Researcher: A histidine just beyond three consecutive prolines marks the site on our target, a Cupin 2 conserved barrel domain-containing protein from Rhodococcus.

The target is: MSTIHLERAGTGRRLSVPDAVVTVLSSGEHTGDAYEVMLVEAPCGTPPPLHSEPWPKTYHLLRGRILVLLDGEGCELAAGDTLTIAAGTVNTFSVLTDDAVFLLVCSGTGMSGFFTDLDALGEQHLPEDALMSRFGQIATRYGIRFAEEVSP

The starting minibinder is: DEELERLYEEYMKMYKKYPKIFKLLDYVVEEGKDENGNIVYYLVAKNGTKFRLTNEQAKILLRLLMKKVKEFLKYGSFPPNIPIH

This is the structural model for those sequences.
Amino acid sequence: MSTIHLERAGTGRRLSVPDAVVTVLSSGEHTGDAYEVMLVEAPCGTPPPLHSEPWPKTYHLLRGRILVLLDGEGCELAAGDTLTIAAGTVNTFSVLTDDAVFLLVCSGTGMSGFFTDLDALGEQHLPEDALMSRFGQIATRYGIRFAEEVSP
Amino acid sequence: DEELERLYEEYMKMYKKYPKIFKLLDYVVEEGKDENGNIVYYLVAKNGTKFRLTNEQAKILLRLLMKKVKEFLKYGSFPPNIPIH
């Protein structure tokens, strides 16, 4: 019965996170939790802190330019470029143009779960210290690690 | 590159004027030299990891960092910076 799932442009579940809007295009519900496809729209900005995720992720640029920083190197992506980052790689990225739009493909459901929890957190309007504590709990739940704190 | 040198001088003036704000940033830009003595620029994370930048990337990142410091001066905080995109 569920041999296909068509998601029309503009109909996907939208998640508002700091510095981006994420739209889920193919969810784990429709892929048997194998992978998810998300559309990310992000403004220009400096990179967030260095981090790693326990799943691989693929960027495919649709508009703008981003600089992906990993393993001491930079990979600048333009429209049409594809970059795959292996699970556990310490990485970050910076949007170099006024905005960027890219597809983000991740195995499993952890990435959309993280974004879903961040979207819900943003609606609570918590004081900054409570917000950062809850963000840390959410990151730990999904196995996301920050490089500054992983090097004892 | 005259524009890059001008941007870095402007950036360093802000750095010297507001050192406590710059300590709050996740990244800074540093000037260095390559093996041939040419001036090069790095993006430097808090843990000391350095990412060599092209001249065009350095210009963009210098402008973004200065904009972020100006926003801090105006609003008293940085927006939360989420590492996962």
């Amino acid at each position: 019965m569920s041999t296909i799932h068509l998601e029309r442009a503009g109909t996907g579940r939208r998640l508002s996170v700091p510095d981006a809007v994420v739209t889920v295009l193919s969810s784990g519900e429709h892929t048997g939790d194998a992978y998810e496809v998300m559309l990310v729209e992000a403004p220009c900005g400096t990179p967030p802190p260095l981090h790693s995720e326990p799943w691989p992720k693929t960027y495919h640029l649709l508009r703008g330019r981003i600089l992906v920083l990993l393993d001491g190197e930079g990979c600048e992506l333009a429209a049409g470029d594809t970059l795959t980052i292996a699970a556990g790689t310490v990485n970050t990225f910076s949007v170099l143009t006024d905005d960027a739009v890219f597809l983000l493909v991740c195995s499993g459901t952890g990435m959309s779960g993280f974004f879903t929890d961040l979207d819900a957190l943003g609606e609570q309007h918590l004081p900054e210290d409570a917000l950062m504590s809850r963000f840390g709990q959410i990151a730990t739940r999904y196995g996301i690690r920050f490089a500054e704190e992983v090097s004892p | 590159d005259e524009e890059l040198e001008r941007l870095y001088e402007e950036y360093m003036k802000m750095y010297k004027k507001y050192p406590k704000i710059f300590k709050l940033l996740d990244y800074v830009v540093e000037e260095g030299k390559d093996e041939n003595g040419n001036i090069v620029y790095y993006l430097v994370a808090k843990n000391g990891t350095k990412f060599r930048l092209t001249n065009e990337q350095a210009k963009i990142l210098l402008r973004l960092l200065m904009k972020k410091v100006k926003e801090f001066l105006k609003y008293g905080s940085f927006p939360p910076n989420i590492p996962i995109h």

Modeller: Every structure and binding outcome here is a prediction, with no measurements behind it.

Researcher: With Y27→E, L43→H and L65→I, does the binder attach better?

Modeller: No, it is predicted to attach far less well. Binder Y27 lies along target P47, P48 and P49 and hydrogen-bonds to that loop's backbone, while L43 meets target P47 and L65 target T46. The variant cannot be placed reliably. Polar replacements may suit the prolines poorly, but no mutation is isolated.

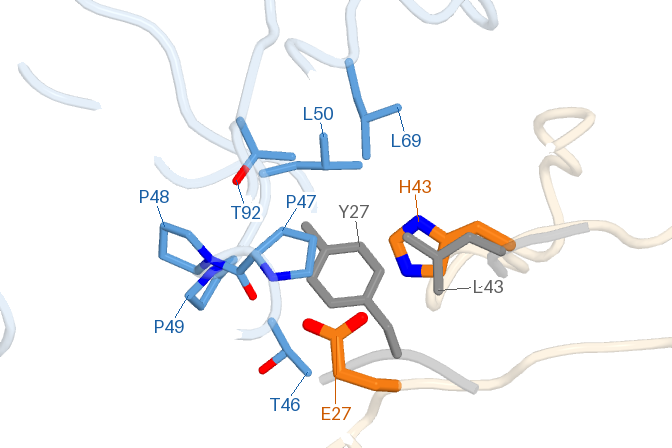
Y27→E and L43→H overlaid on the earlier pose, with old side chains gray, new ones orange and target residues, including P47 and P49, blue. These views use one predicted model apiece and draw its polar contacts as dashes; the description keeps to bonds found in a majority of the models.

Researcher: If I introduce N81→L, P83→A and H85→I, does binding go down?

Modeller: No, predicted binding goes up, making this the running best. Binder L81 trades target P48 for P18, L131 and F135. I85 lies against target V40, F93, F102 and F115, adding a backbone hydrogen bond to target K57 alongside the one to Y59. A83 gives up the proline's contacts with target H51, F135 and F146. The new hydrophobic packing probably outweighs that loss.

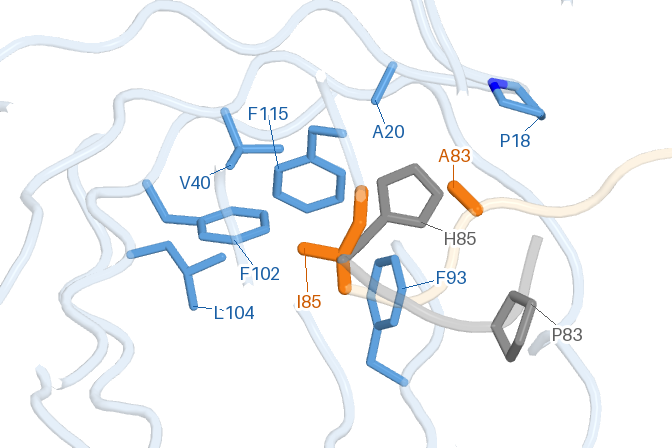
H85→I and P83→A near target P18, V40, F93 and F102.

Researcher: What do L53→A and A83→E do to binding?

Modeller: They greatly weaken modelled binding. Binder L53 only grazes target L67, and A83 brushes target V17, P18, P48 and F93, yet the variant has no dependable pose. Burying a charge among those nonpolar residues could be costly.

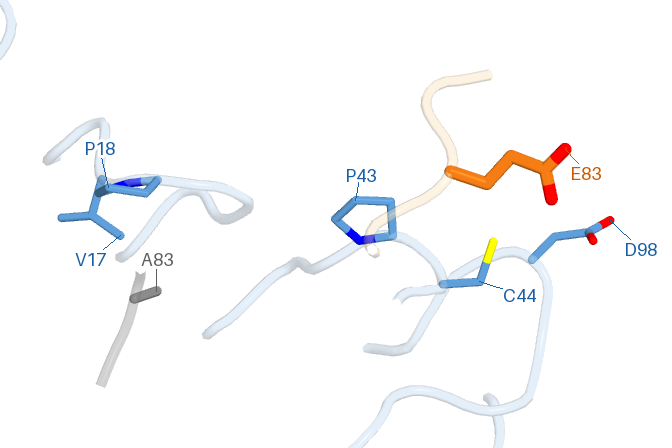
A83→E overlaid on the earlier pose near target V17 and P18.

Researcher: Rate Y27→D, N47→F and F51→H: helps, hurts, or neutral?

Modeller: Hurts badly, by prediction. The binder gives up Y27's ring on the target prolines and F51's nonpolar ring on target L50 and L69, whereas N47 has little contact to lose. No trustworthy pose emerges, perhaps because both packing positions become more polar.

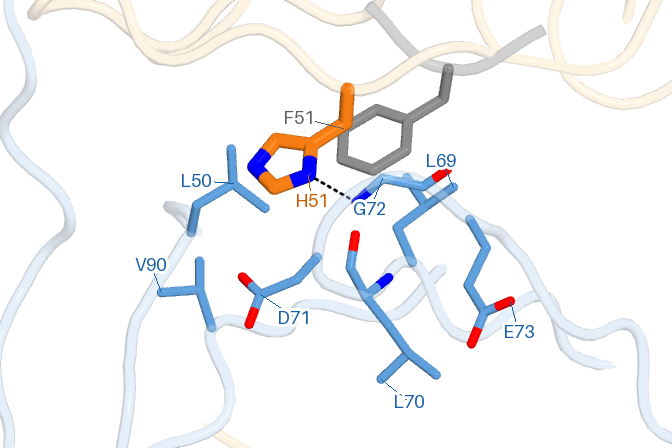
F51→H near target L50, L69 and G72.

Researcher: Are K46→N, Q57→H and A83→N tolerated without loss of affinity?

Modeller: Yes, predicted affinity is about unchanged. Binder position 46 moves from target E148 to E149, and H57 keeps glutamine's contact with target L67 and hydrogen bond to E76. N83 hydrogen-bonds to the target P18 backbone, suggesting that a small, neutral polar group fits. These mutations are not carried forward.

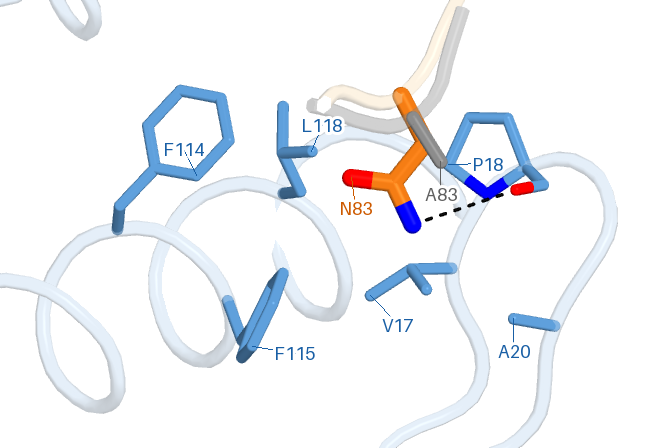
A83→N near target V17, P18 and A20.

Researcher: How does binding shift, if at all, with N47→F and F51→I?

Modeller: It shifts sharply downward in the prediction. Binder F47 gains contact with target E148, while I51 keeps target L69, G72 and E73 but loses L50. Isoleucine may not span this patch as a ring does, though F47 could share the blame.

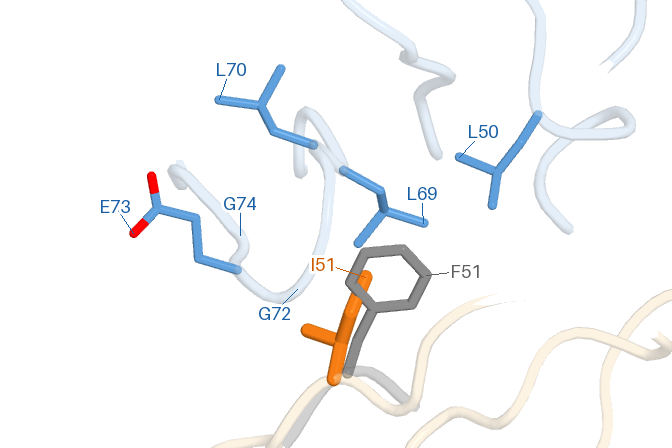
F51→I near target L50, L69 and E73.

Researcher: After Y27→F and I84→L, does the binder attach better?

Modeller: Yes, it is predicted to attach better, and both join the running best. Binder F27 loses tyrosine's hydrogen bonds but rests against target P47, L50 and T92, so the hydroxyl seems dispensable. L84 keeps target H51, F114 and F146 and adds F135, perhaps because its branching fits better. Either mutation could supply the gain.

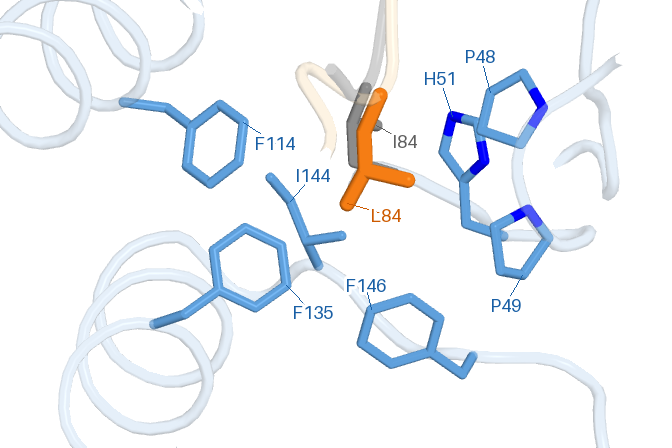
I84→L near target H51, F114, F135 and F146.

Researcher: If I introduce D26→W, L53→E and I60→E, does binding go down?

Modeller: Yes, computed binding drops steeply. The binder shifts: position 26 moves from target P49 to P47, and F27 abandons its patch for target L96. Binder E60 loses isoleucine's packing against that same leucine. E53 forms a salt bridge with target R65 but sits near negatively charged target E76, which may offset the benefit.

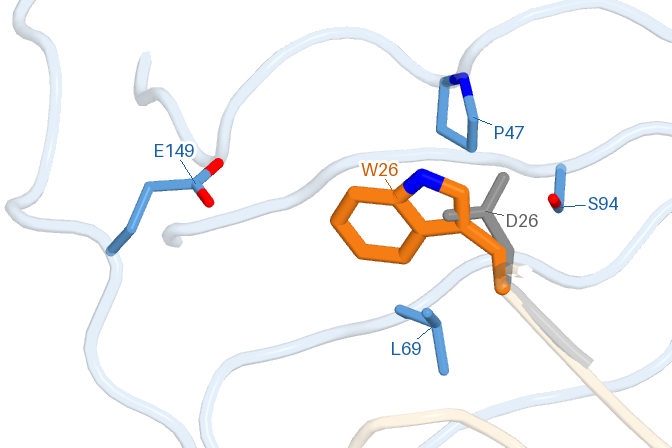
D26→W near target P47, L69 and S94, with the old binder overlaid on the new pose.

Researcher: What do F27→M, N47→H and Q57→F do?

Modeller: They greatly weaken predicted binding. The binder loses F27's ring against target P47 and Q57's ability to hydrogen-bond to target E76, while N47 is peripheral. Either loss could matter, but the variant's placement is too uncertain to tell.

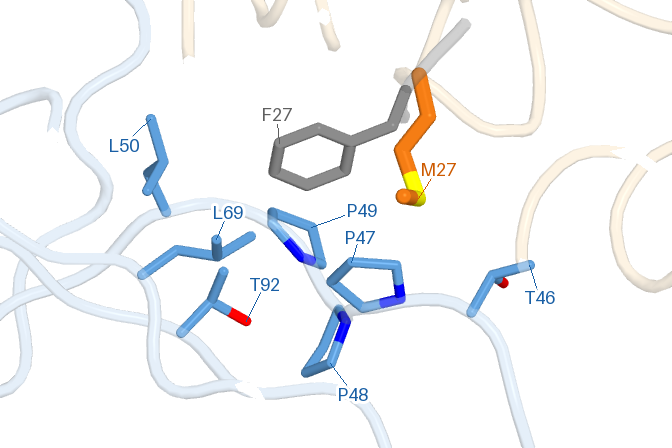
F27→M overlaid on the earlier pose near target P47, L50 and T92.

Researcher: Do I60→Y and I85→A help, hurt, or neither?

Modeller: They are predicted to hurt a great deal. Binder Y60 still meets target L96. A85 keeps target F93 and F102 but loses V40, F115 and the backbone bond to K57. Alanine probably underfills this pocket, although Y60 may also cost something.

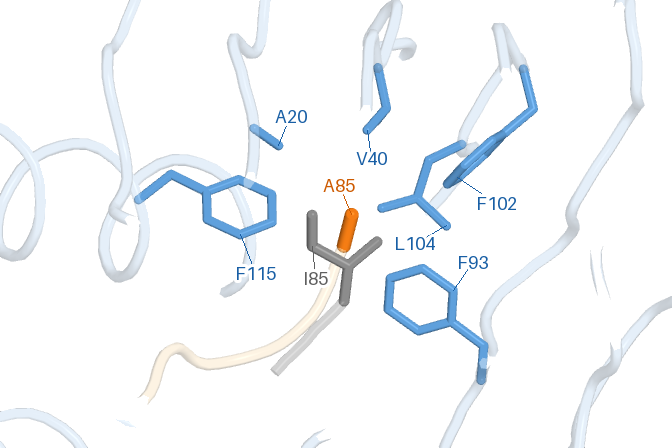
I85→A near target V40, F93, F102 and F115.

Researcher: Are F27→V, L65→N and I85→M tolerated?

Modeller: No, much of the predicted affinity is lost. Binder V27 retains target P47 but not L50 or T92, and M85 loses target F102. N65 hardly reaches target T46, and binder K68 loses its hydrogen bond there. Valine may be too short, but the losses are spread around.

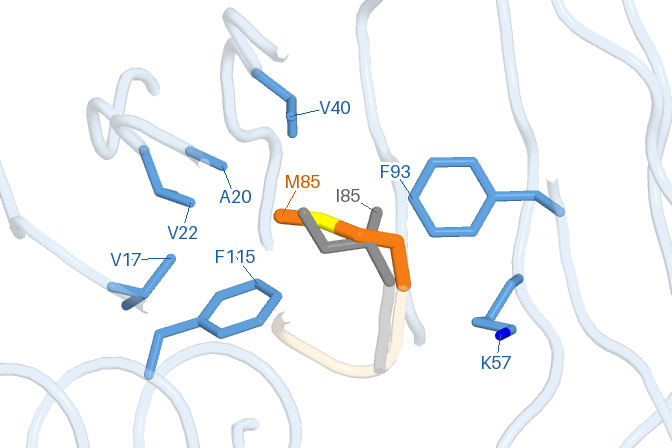
I85→M near target V40, K57, F93 and F115.

Researcher: How does binding shift with F51→L, L64→D and L81→Y?

Modeller: Far downward, as modelled. Binder L51 loses target L50, as isoleucine does, again suggesting a need for phenylalanine's reach. D64 puts a charge where leucine covers target C44 and G45. Y81 adds target L118 and a hydrogen bond to the G122 backbone, without rescuing the combination.

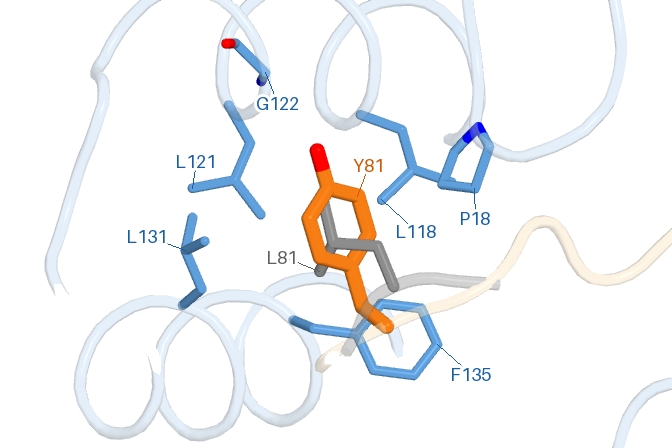
L81→Y near target L118, G122 and F135.

Researcher: Does the binder attach better after Y15→R, D26→G and I82→F?

Modeller: No, it is expected to attach about as before, so the running best stands. Binder position 15 makes no lasting contact either way, G26 lets go of target P49, and F82 covers target P48 and P49 as isoleucine does. The D26 contact appears expendable.

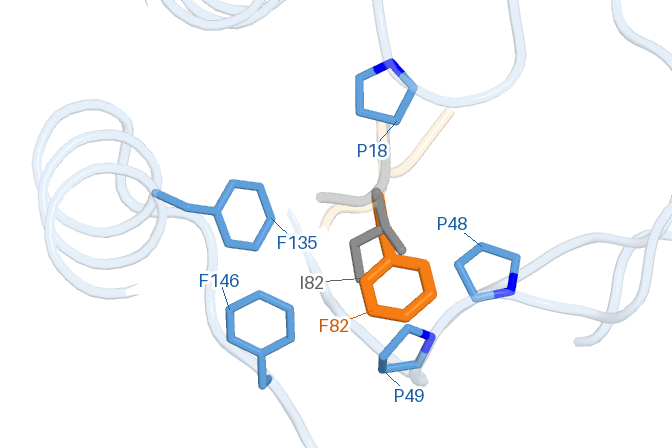
I82→F near target P48, P49 and F135.

Researcher: If I introduce I60→Y and K68→Q, does binding go down?

Modeller: Yes, it drops heavily in the prediction. Binder Y60 keeps target L96 and Q68 keeps the hydrogen bond to target T46, so local contacts don't explain it. Farther away, binder P80 loses target M132 and I85 loses target V40. Both variants with Y60 fare badly, which casts suspicion without isolating it.

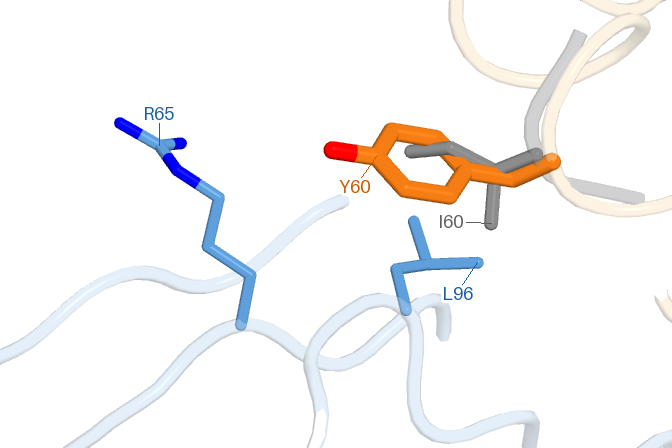
I60→Y near target R65 and L96.

Researcher: What do L65→K and K67→Y do to binding?

Modeller: They weaken computed binding severely. Binder K65 only skims target T46, and Y67 loses lysine's faint contact with target C44. Binder K68's hydrogen bond to target T46 also disappears, as does I85's contact with target V40, so the damage may be indirect.

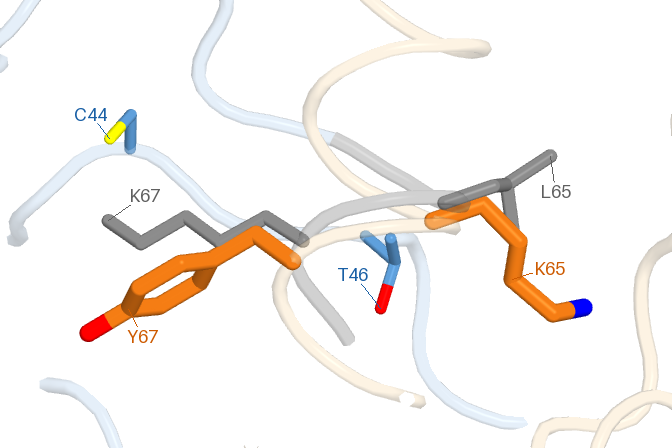
L65→K and K67→Y near target C44 and T46.

Researcher: Rate L24→K, L65→A and L81→N: helps, hurts, or neutral?

Modeller: Neutral, by prediction, and none is kept. Binder position 24 stays off the interface, and A65 loses most contact with target T46. N81 leaves the hydrophobic patch around target L131 and F135 to hydrogen-bond with the backbone of target T46 and P47. Those bonds, and binder I82's move onto target P18 and M132, may compensate.

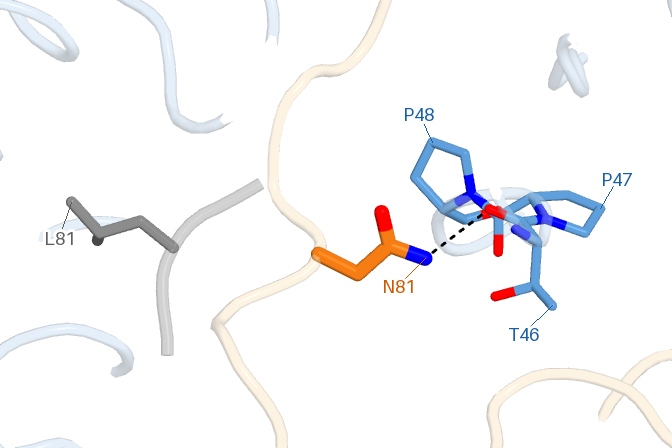
L81→N near target T46, P47 and P48, with the old binder overlaid on the new pose.

Researcher: Are F27→R, L64→E and P80→V tolerated?

Modeller: No, predicted affinity falls sharply. Charges replace binder F27 against target P47 and L50, and binder L64 against target C44 and G45. Valine replaces the proline touching target L131 and M132. No reliable pose remains, plausibly because charged groups suit those uncharged surfaces poorly.

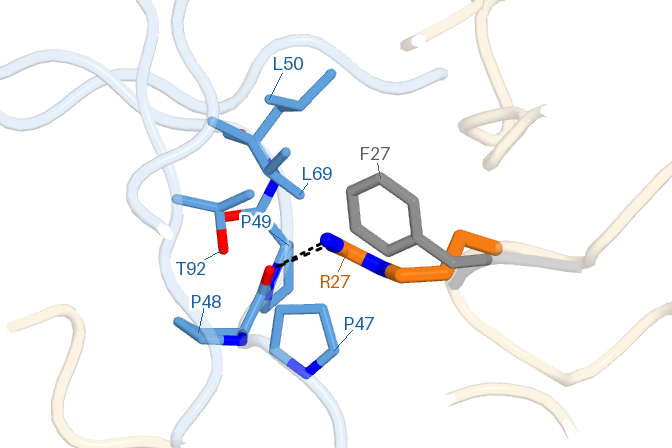
F27→R near target P47, L50 and T92.

Researcher: How does binding shift with L65→T, I82→Y and I85→Y?

Modeller: It shifts upward in the prediction, and all three enter the running best. Binder Y85 keeps isoleucine's contacts and backbone bonds while adding target A20 and A42. Y82 adds target F135 to P48 and P49, whereas T65 only brushes target T46. Fuller aromatic packing is the likely cause, though no mutation earns the credit alone.

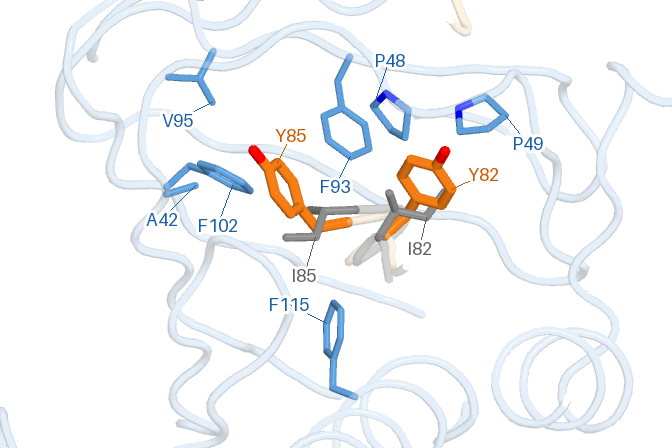
I85→Y and I82→Y near target A42, P48, P49 and F93.

Researcher: After L61→V, L81→F and A83→M, does the binder attach better?

Modeller: No, it is predicted to attach less well. Binder position 61 stays marginal, F81 adds target L118 and L121, and M83 adds target A20. However, binder P80 loses target E128 and M132, and K68 loses its bond to target T46. The extra bulk may dislodge other contacts.

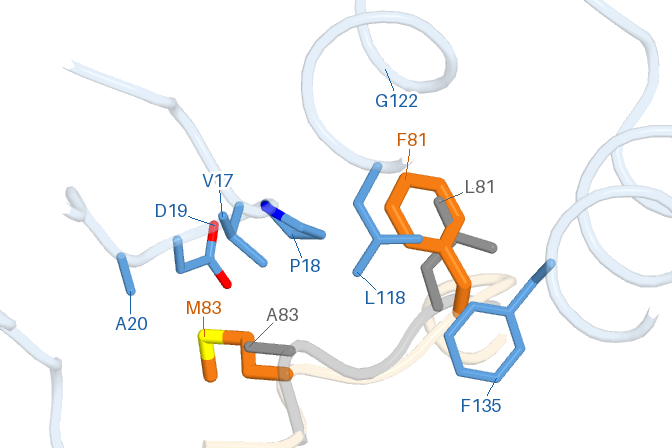
L81→F and A83→M near target V17, A20, L118 and F135.

Researcher: Which design is best overall?

Modeller: The one carrying Y27→F, L65→T, N81→L, I82→Y, P83→A, I84→L and H85→Y. Its predicted binding is far better than the starting design's, and its interface is modelled with confidence.

Its sequence is: DEELERLYEEYMKMYKKYPKIFKLLDFVVEEGKDENGNIVYYLVAKNGTKFRLTNEQAKILLRLTMKKVKEFLKYGSFPPLYALY

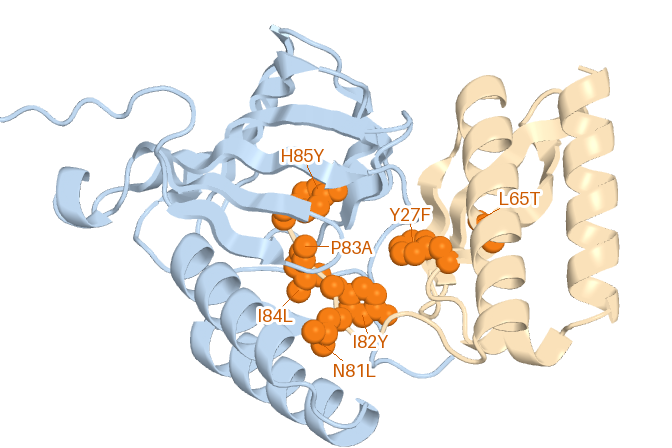
The final complex, with the target pale blue, the binder pale orange and side chains that differ from the start as orange spheres.

Researcher: What does this target want from a binder?

Modeller: The predictions favor a largely hydrophobic binder tail. That means a large aromatic at 85 among target F93, F102 and F115, with backbone bonds to target K57 and Y59, and leucine at 84 against target H51 and its neighboring phenylalanines. Tyrosine at 82 covers target P48 and P49, a small uncharged residue suits 83, and leucine suits 81, though asparagine can serve there.

Elsewhere on the binder, they favor phenylalanines at 27 and 51 around target L50, aliphatic side chains at 60 and 64, and hydrogen bonds from Q57 and K68 to target E76 and T46. Since the mutations come in groups, the warnings are inferences: avoid charges at binder 27, 60, 64 and 83, losing the rings at 27 and 51, shrinking 85, or enlarging 81 and 83 together.